Designing a nanobody against Pcc1, one residue at a time

The surface in question is a shallow patch on Transcription factor Pcc1 from the Asgard group, built from one helix, the loop that follows it, and a neighbouring strand. Pcc1 proteins are best known as small subunits of the KEOPS complex, which takes part in tRNA modification. The binder is a nanobody of 112 residues, and both chains are numbered sequentially from their first residue, so the numbers do not follow an antibody scheme.

Target sequence: MRVNEMRVQAINSIDMTLKFQLSDSKTCNLLYDALALESGYNPNDRAQAQLKIYNNLLILEIHAKDPISARASINSFMKWIDLSLQIISITGKNKI
Starting binder sequence: EVQLVESGGGLVQAGGSLRLSCVASGISISRNVLAWYRQPPGNERDWVATIVSEYSKYADSVKGRFTVSRDNAKNTLYLQMNSLEPEDTATYYCWDNQNAIWGQGTLVTVSS

In silico complex, binder last:
């Protein structure tokens, strides 16, 4: 039996877990604070995110209603992570 | 077992002040991303304020009038609301991002 009649709505939810192991807790805490402040919740968004931190481990959980919103959310968070790490590196003594 | 319970809502005159509380049980909120939202009658739930660590962020409509804070020893999130306007009438909810949970809400009515 073919399944092509369901192709647009075949995926109703996507759950992703990204784990970032950092070498020191100070950098991990700074990254967590930066991402958390920018990761606001909007009940109307088709993707939601939760951040968790355990010592040097940062966990990003993304829950999306469709692949388009999942990709947009991942791209947004990866962009913010890269920028945040560059800023942390630039501030000098915070590298300790 | 994990719960957020808002309190402190009520009827207040325009220009008045009110302090909302959100007590967390079954979780520690000390490192959590916490927020206040509000739902005016017949409208969608709108973001009000977010707090993480020592940082806070506010919706433009409440900047300078509302202050979000937390007391880690009491496991409680606060929203101090000053210079209240009738447009602030809403059910106010606290939100814990880490556990993806809402409180049940506390009604604030601002009369002119």
């Amino acid at each position: 039996m073919r399944v092509n009649e369901m192709r647009v709505q075949a995926i109703n939810s996507i759950d992703m877990t990204l784990k970032f192991q950092l070498s020191d807790s100070k950098t991990c805490n700074l990254l967590y604070d930066a991402l958390a402040l920018e990761s606001g919740y909007n009940p109307n968004d088709r993707a939601q995110a939760q951040l968790k931190i355990y010592n040097n481990l940062l966990i990003l959980e993304i829950h999306a209603k469709d692949p388009i919103s999942a990709r947009a959310s991942i791209n947004s968070f990866m962009k913010w992570i890269d920028l945040s790490l560059q800023i942390i590196s630039i501030t000098g003594k915070n590298k300790i | 077992e994990v719960q957020l319970v808002e309190s402190g809502g009520g009827l207040v005159q325009a220009g008045g002040s009110l302090r909302l509380s959100c007590v967390a049980s079954g979780i520690s909120i000390s490192r959590n991303v916490l927020a206040w939202y509000r739902q005016p009658p017949g409208n969608e739930r709108d973001w009000v304020a977010t707090i993480v660590s020592e940082y806070s962020k506010y919706a433009d409509s409440v900047k300078g009038r509302f202050t979000v804070s937390r007391d880690n020893a009491k496991n409680t999130l606060y929203l101090q609301m000053n210079s209240l306007e009738p447009e602030d009438t809403a059910t106010y909810y606290c939100w814990d991002n880490q556990n993806a949970i809402w409180g049940q809400g506390t009604l604030v009515t601002v009369s002119s």

The helix contributes target residues N29, Y32, D33, A36, L37 and E38. The loop contributes S39, G40, Y41, P43 and N44, and the strand runs from A49 to Y54. The patch is therefore mixed: acidic side chains at D33 and E38, greasy ones at A36 and L37, aromatic rings at Y32, Y41 and Y54, and a strand whose backbone can form hydrogen bonds. The structures and the binding outcomes below are all computed estimates, plausible but not confirmed by any experiment.

The starting nanobody has no reliably predicted placement on this patch, so its contacts cannot be described. Each candidate makes one change to the working design, meaning the best version so far.

1. The first candidate changes S53R, in the second binding loop (CDR2). Serine is small and polar; arginine is long and positively charged. What S53 touches is unknown, because the starting pose is uncertain. Will the target be bound less tightly after S53R? Result: No, more tightly, by a plain margin in the prediction. A trustworthy pose now appears, with R53 lying against target N29 and D33 and forming a salt bridge with D33. The likely reason is charge: arginine can pair with the acidic D33, and serine cannot. R53 joins the working design.

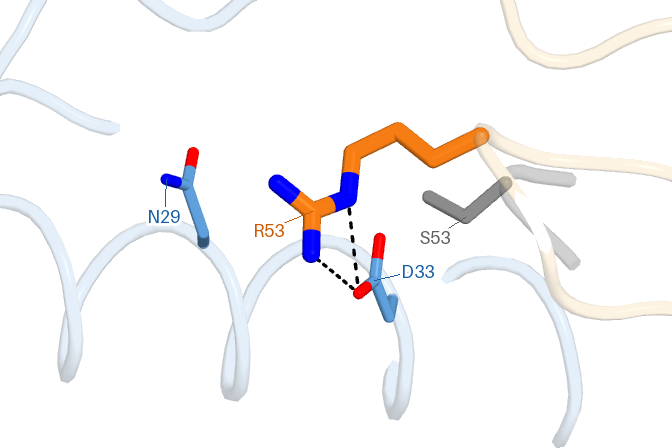
Close-up of S53R with target residues N29 and D33, the old side chain in gray, the new one in orange and the target in blue. Each close-up shows one of several predicted models, with close polar atoms joined by dashes; some don't hold up in repeat predictions, and the text doesn't count them.

2. The next candidate changes R53L, replacing a charged side chain with a greasy one of moderate size. In the working design, R53 rests on target N29 and D33 and holds the salt bridge with D33. How does the R53L variant compare with the working design in its predicted affinity for the target? Result: It falls far short. The prediction no longer places the binder with confidence, so L53 has no contacts to report. Leucine carries no charge, so it cannot keep the salt bridge, which probably contributes to the loss. R53 stays.

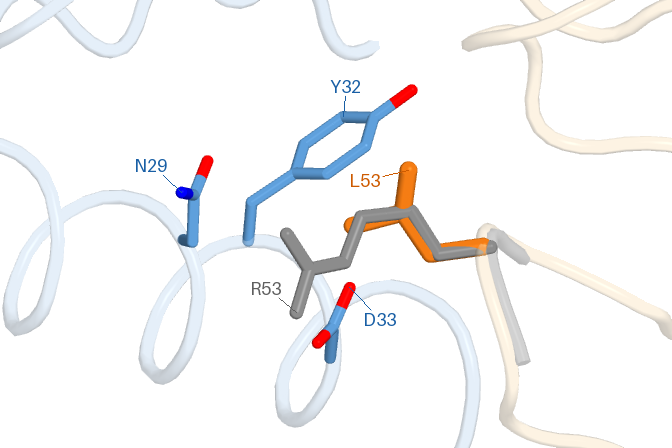
Close-up of R53L, with the variant laid onto the earlier design's pose, showing target residues N29, Y32 and D33.

3. The same position is changed again, this time R53G. Glycine has no side chain at all, whereas R53 reaches target N29 and D33 and pairs with the latter's charge. Categorise R53G: affinity-enhancing, affinity-reducing or affinity-neutral. Result: Affinity-reducing, and by a large predicted margin. No dependable pose remains. With nothing extending from position 53, both the packing and the salt bridge must go, which fits the outcome. The working design is unchanged.

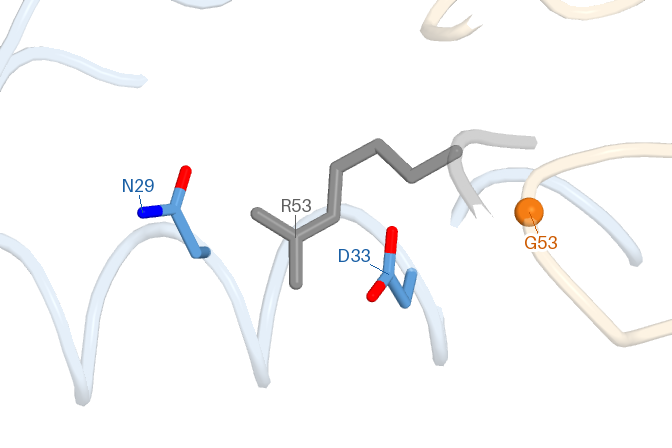
Close-up of R53G with target residues N29 and D33.

4. Attention moves to the third binding loop (CDR3) with N97T. The side chain of N97 hydrogen-bonds to the backbone of target A49 and L51, on the strand, and also packs against Q50. Threonine is still polar, but it is shorter and has a hydroxyl in place of the amide. Any predicted binding benefit from N97T? Result: None. It is a serious liability in the prediction, and the pose becomes unreliable. The shorter hydroxyl side chain probably cannot replace both of asparagine's links to the strand. N97 is retained.

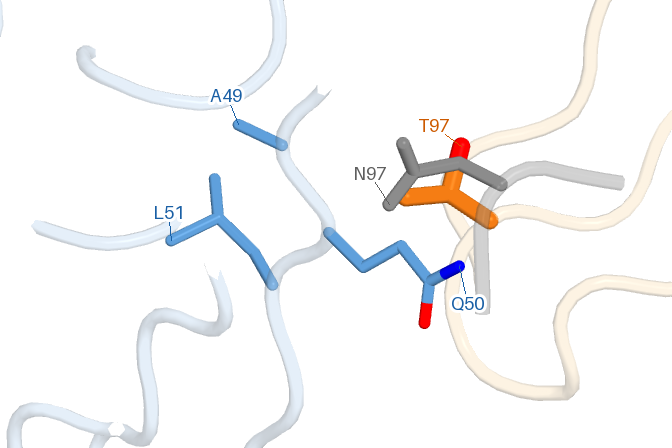
Close-up of N97T with target residues A49, Q50 and L51.

5. Back in CDR2, the candidate changes K57Y. K57 packs against target L37 and forms a salt bridge with E38, near the end of the helix. Tyrosine offers an aromatic ring and a hydroxyl but no positive charge. Will the target be bound less tightly after K57Y? Result: Yes, far less tightly, according to the prediction. The variant's position on the target is no longer clear. Losing the charge that pairs with E38 is the simplest explanation. K57 remains in the working design.

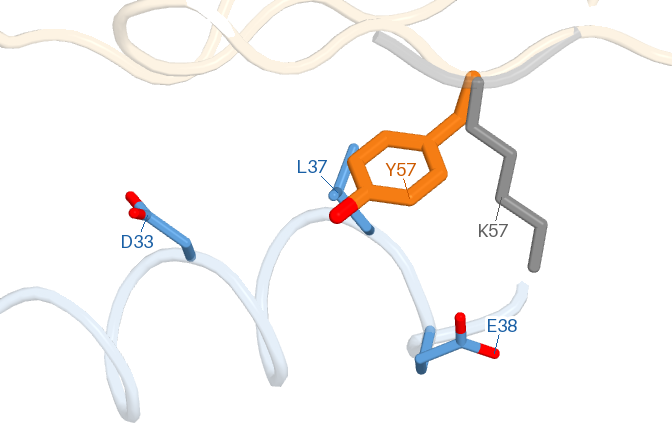
Close-up of K57Y, with the variant laid onto the earlier design's pose, showing target residues D33, L37 and E38.

6. Also in CDR2, V52K replaces a compact, greasy side chain with a long, charged one. V52 sits over the helix, in contact with target Y32, A36 and L37. How does the V52K variant compare with the working design in predicted affinity? Result: It falls far short, and the prediction gives no firm placement. Lysine is both larger than valine and charged, and either feature could be unwelcome against this largely greasy part of the helix. The working design keeps V52.

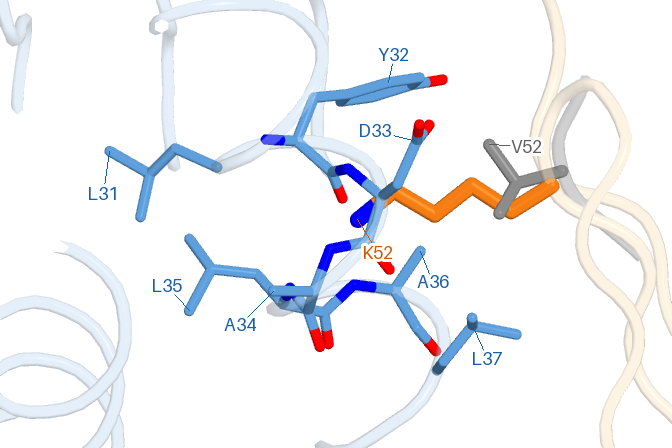
Close-up of V52K, with the variant laid onto the earlier design's pose, showing target residues L31, Y32, D33, A34, L35, A36 and L37.

7. In CDR3, the candidate changes Q98R. Q98 is polar and uncharged, and makes only slight contact with target Y32, Q50, L51, K52 and I53. Arginine is longer and positively charged. Categorise Q98R: affinity-enhancing, affinity-reducing or affinity-neutral. Result: Affinity-reducing, with a large predicted drop. The binder loses its confident pose. One possible reason is that a second positive charge near target K52 is repelled, although without a pose this stays tentative. Q98 is kept.

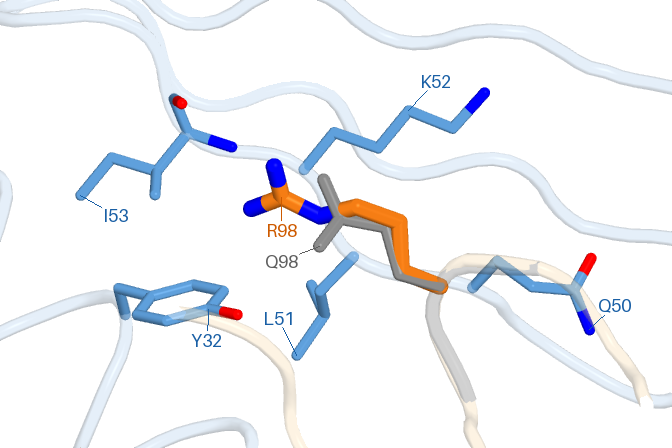
Close-up of Q98R, with the variant laid onto the earlier design's pose, showing target residues Y32, Q50, L51, K52 and I53.

8. Position 53 returns with R53K, a change that preserves the positive charge. R53 packs against target N29 and D33 and forms the salt bridge with D33. Lysine ends in a single amine rather than arginine's broader, flat head group. Any predicted binding benefit from R53K? Result: None. It is predicted to be a major liability, again without a dependable pose. A positive charge alone is evidently not enough here; arginine's larger head group may matter for its packing, but the contacts cannot settle the point. R53 stays.

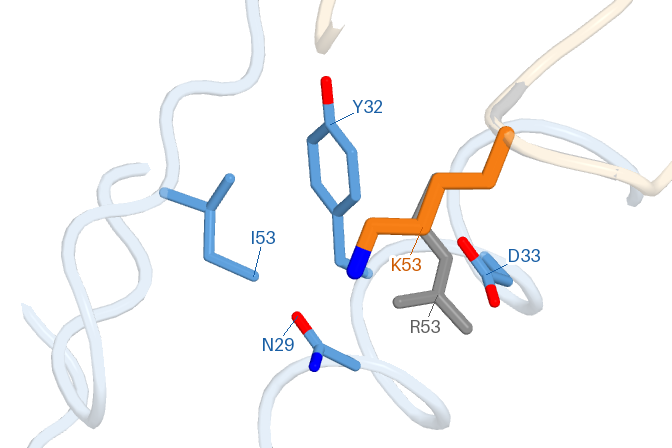
Close-up of R53K, with the variant laid onto the earlier design's pose, showing target residues N29, Y32, D33 and I53.

9. The next candidate changes N97F. N97 makes side-chain hydrogen bonds to the backbone of target A49 and L51 and packs on Q50. Phenylalanine brings a large aromatic ring with no polar group. Will the target be bound less tightly after N97F? Result: Yes, far less tightly in the prediction, and no secure pose is found. Phenylalanine's side chain cannot make the hydrogen bonds that asparagine provides, which likely explains much of the loss. The working design is unchanged.

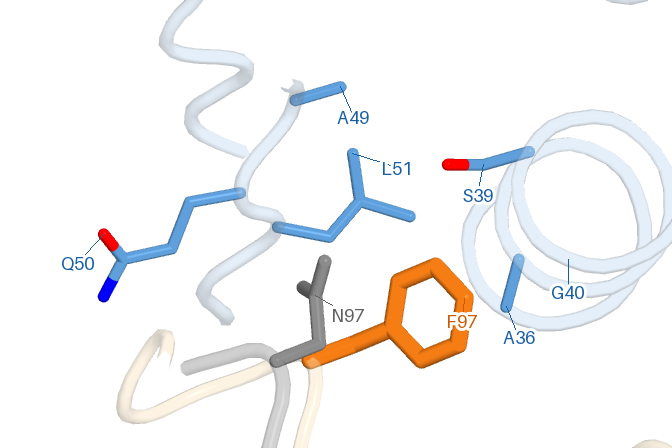
Close-up of N97F with target residues A36, S39, G40, A49, Q50 and L51.

10. In the first binding loop (CDR1), N32D exchanges a neutral amide for a negatively charged acid of similar size. N32 has only a glancing contact with target Y32. How does the N32D variant compare with the working design in predicted affinity? Result: It falls short by a plain margin, and its placement is uncertain. So slight an original contact does not explain the decline; the added negative charge is the main chemical difference, but its effect is unclear. N32 is retained.

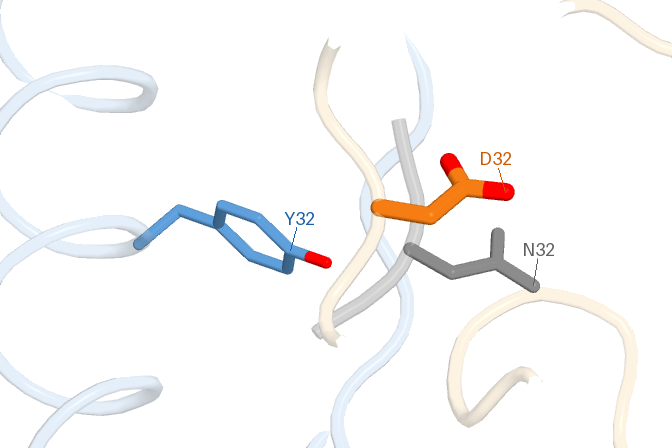
Close-up of N32D with target residue Y32.

11. Nearby in CDR1, the candidate changes V33R. V33 is a small, greasy side chain packed against target Y32 and A36 on the helix. Arginine is much longer and charged. Categorise V33R: affinity-enhancing, affinity-reducing or affinity-neutral. Result: Affinity-reducing, with a large predicted loss and no reliable pose. A long, charged side chain is probably a poor replacement for valine in this snug, greasy contact. V33 remains.

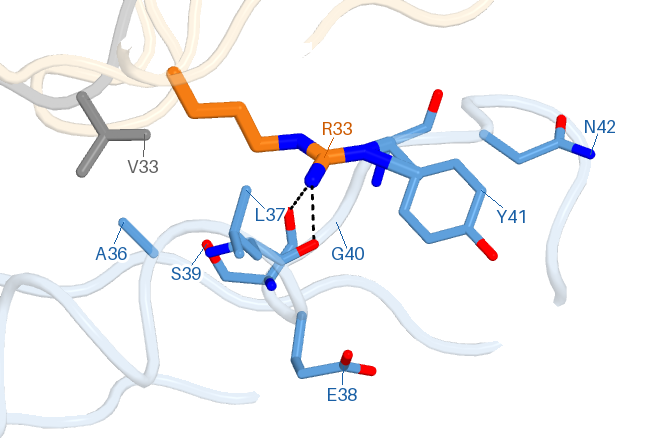
Close-up of V33R with target residues A36, L37, E38, S39, G40, Y41 and N42.

12. A gentler substitution follows in CDR2: V52I, which adds only one carbon to a greasy side chain. V52 packs on target Y32, A36 and L37. Any predicted binding benefit from V52I? Result: None. Despite its modest size, the change is predicted to be a heavy liability, and the pose is lost. Isoleucine is as greasy as valine, so limited room is a reasonable inference, and it also fits the larger lysine tried here. V52 stays.

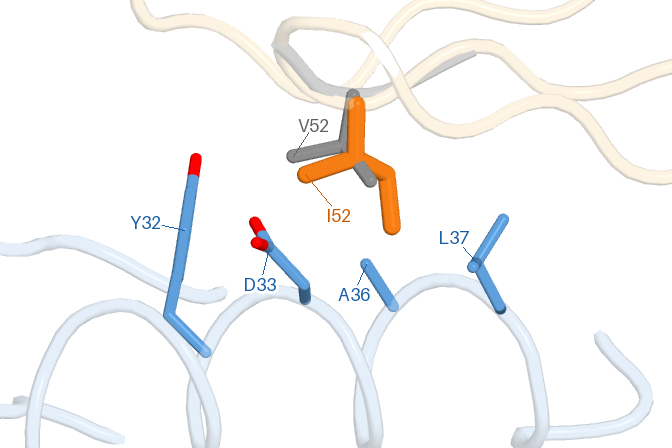
Close-up of V52I, with the variant laid onto the earlier design's pose, showing target residues Y32, D33, A36 and L37.

13. The candidate now changes V33Q. V33 packs on target Y32 and A36; glutamine is longer and polar but carries no charge. Will the target be bound less tightly after V33Q? Result: Yes, plainly less tightly in the prediction, with no confident placement. Glutamine and the earlier arginine are both longer and more polar than valine, so a compact, greasy side chain seems to suit this spot better. The working design still carries V33.

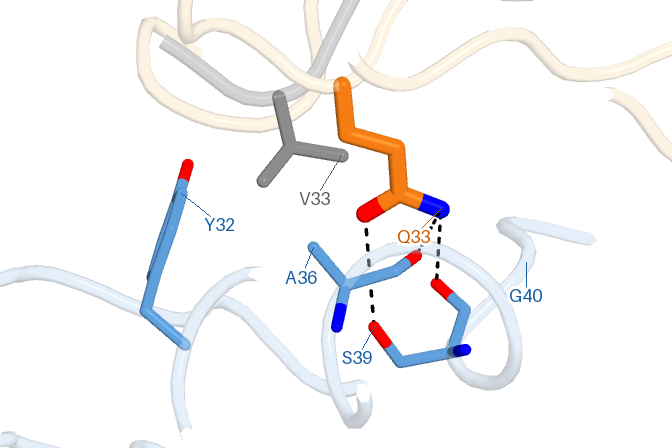
Close-up of V33Q with target residues Y32, A36, S39 and G40.

14. In CDR3, Q98W replaces a polar side chain with a broad aromatic one. Q98 only brushes target Y32, Q50, L51, K52 and I53. How does the Q98W variant compare with the working design in predicted affinity? Result: It outperforms the working design by a large margin. W98 packs against target K52, I53 and Y54, and its backbone hydrogen-bonds to Q50. The backbone of neighbouring N97 gains a hydrogen bond to Q50 as well. Tryptophan's large aromatic surface probably makes fuller use of this strand than glutamine did. W98 joins the working design.

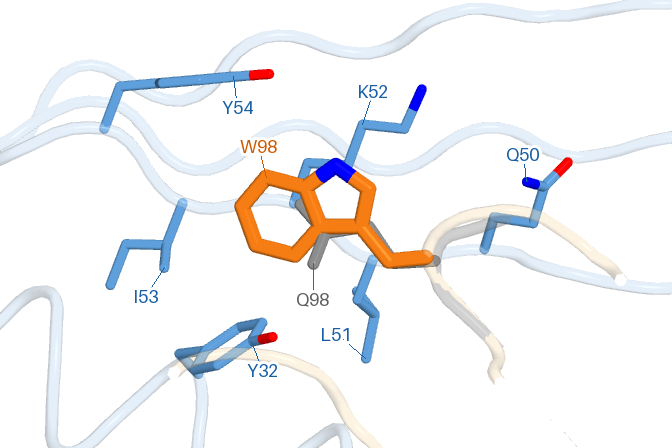
Close-up of Q98W with target residues Y32, Q50, L51, K52, I53 and Y54.

15. One residue further along CDR3, N99K swaps a neutral amide for a longer, positively charged side chain. N99 has only minor contact with target Q50. Categorise N99K: affinity-enhancing, affinity-reducing or affinity-neutral. Result: Affinity-reducing, by a plain predicted margin. K99 still makes only minor contact with Q50, while R53, elsewhere on the binder, no longer packs on target N29. That lost packing may contribute, but the contacts do not show why a change at 99 would cause it. N99 is kept.

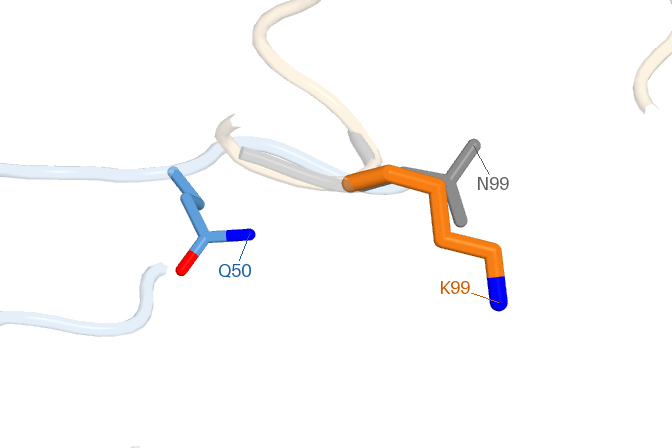
Close-up of N99K with target residue Q50.

16. At the start of CDR3, the candidate changes W95D. W95 packs its aromatic side chain against target Y41, in the loop after the helix. Aspartate is small and negatively charged. Any predicted binding benefit from W95D? Result: None. It is a severe liability in the prediction, and the binder can no longer be placed with confidence. Aspartate cannot supply the broad aromatic surface that met Y41, which may account for the loss. W95 stays.

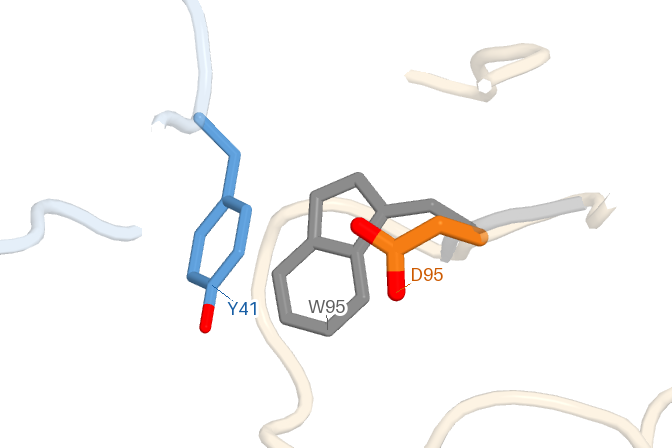
Close-up of W95D, with the variant laid onto the earlier design's pose, showing target residue Y41.

17. Position 53 is changed once more, with R53W. R53 packs on target N29 and D33 and forms a salt bridge with D33. Tryptophan is large and aromatic but uncharged. Will the target be bound less tightly after R53W? Result: Yes, far less tightly by prediction, and the pose is again unreliable. Bulk without charge does not appear to replace arginine's combination of packing and pairing with D33. The working design keeps R53.

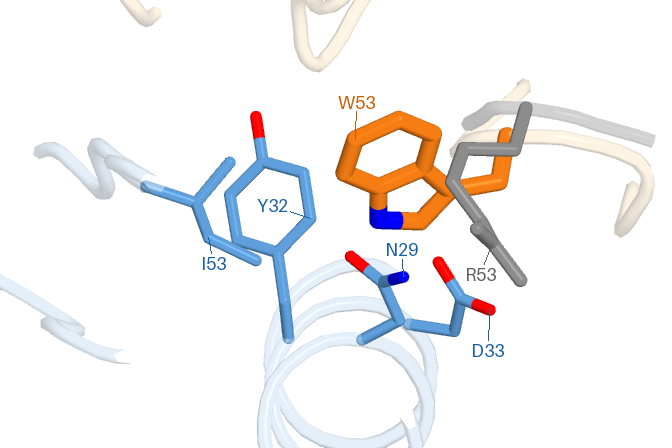
Close-up of R53W, with the variant laid onto the earlier design's pose, showing target residues N29, Y32, D33 and I53.

18. The candidate changes A35R, in CDR1. A35 is tiny and makes no steady contact with the target; arginine is long, charged and rich in hydrogen-bonding groups. How does the A35R variant compare with the working design in predicted affinity? Result: It outperforms the working design by a plain margin. R35 hydrogen-bonds to target S39 and to the backbone of G40. Around it, W47 now packs on Y41, K57 gains a hydrogen bond to Y41, and W102 shifts from Y41 to P43, while W95 gives up its packing on Y41. Arginine's reach and polarity probably let it use a loop that alanine could not touch, though the rearrangement may also contribute. R35 joins the working design.

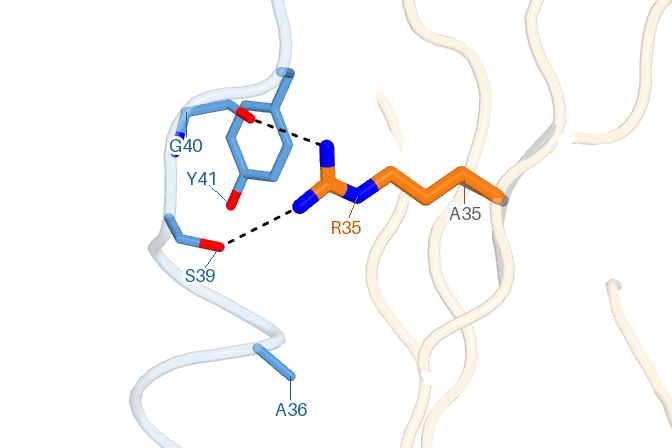
Close-up of A35R with target residues A36, S39, G40 and Y41.

The best design overall carries three changes from the start, S53R, Q98W and A35R, and is predicted to bind far better than the starting nanobody.

Final binder sequence: EVQLVESGGGLVQAGGSLRLSCVASGISISRNVLRWYRQPPGNERDWVATIVREYSKYADSVKGRFTVSRDNAKNTLYLQMNSLEPEDTATYYCWDNWNAIWGQGTLVTVSS

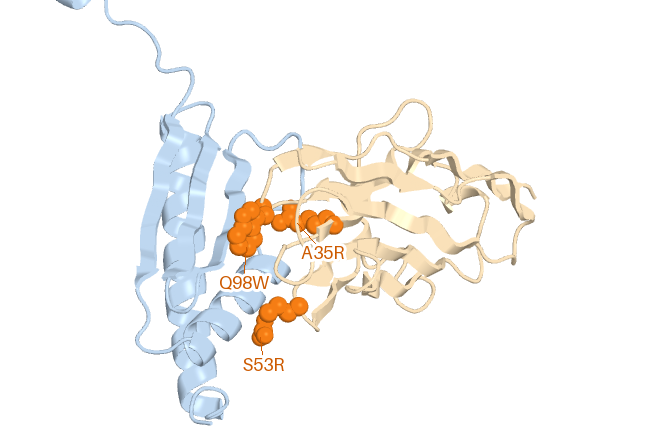
The whole final complex, with the target in pale blue, the binder in pale orange, and the side chains that differ from the start as orange spheres.

What this target wants from a binder

The predictions favor a binder that treats the patch as three neighbouring zones. Over the helix, they favor arginine at binder position 53, where it meets target N29 and D33. Leucine, glycine, lysine and tryptophan all fare far worse there, so neither positive charge nor bulk alone is enough. Lysine at 57 suits target L37 and E38, and losing its charge to tyrosine is costly. Positions 33 and 52 favor valine against the greasy face around Y32 and A36. Longer, polar replacements fail at 33, and even the slightly larger isoleucine fails at 52.

Along the strand, the predictions favor asparagine at 97, whose side chain bonds to the backbone of A49 and L51; neither threonine nor phenylalanine replaces it. At 98 they favor a broad aromatic side chain, tryptophan, over glutamine, and arginine is best avoided beside K52.

At the loop, arginine at 35 is favored for its hydrogen bonds to S39 and G40. Tryptophan at 95 mattered before that change, when it packed on Y41, but it has not been retested since that contact disappeared. Lysine at 99 and aspartate at 32 are also disfavored, for reasons the contacts leave largely open.

Other binder residues, including R31, Y37, E44, W47, Y55 and W102, touch the target in the final model but were never varied. Their contacts make them sensible to preserve, though how much each one contributes remains unknown.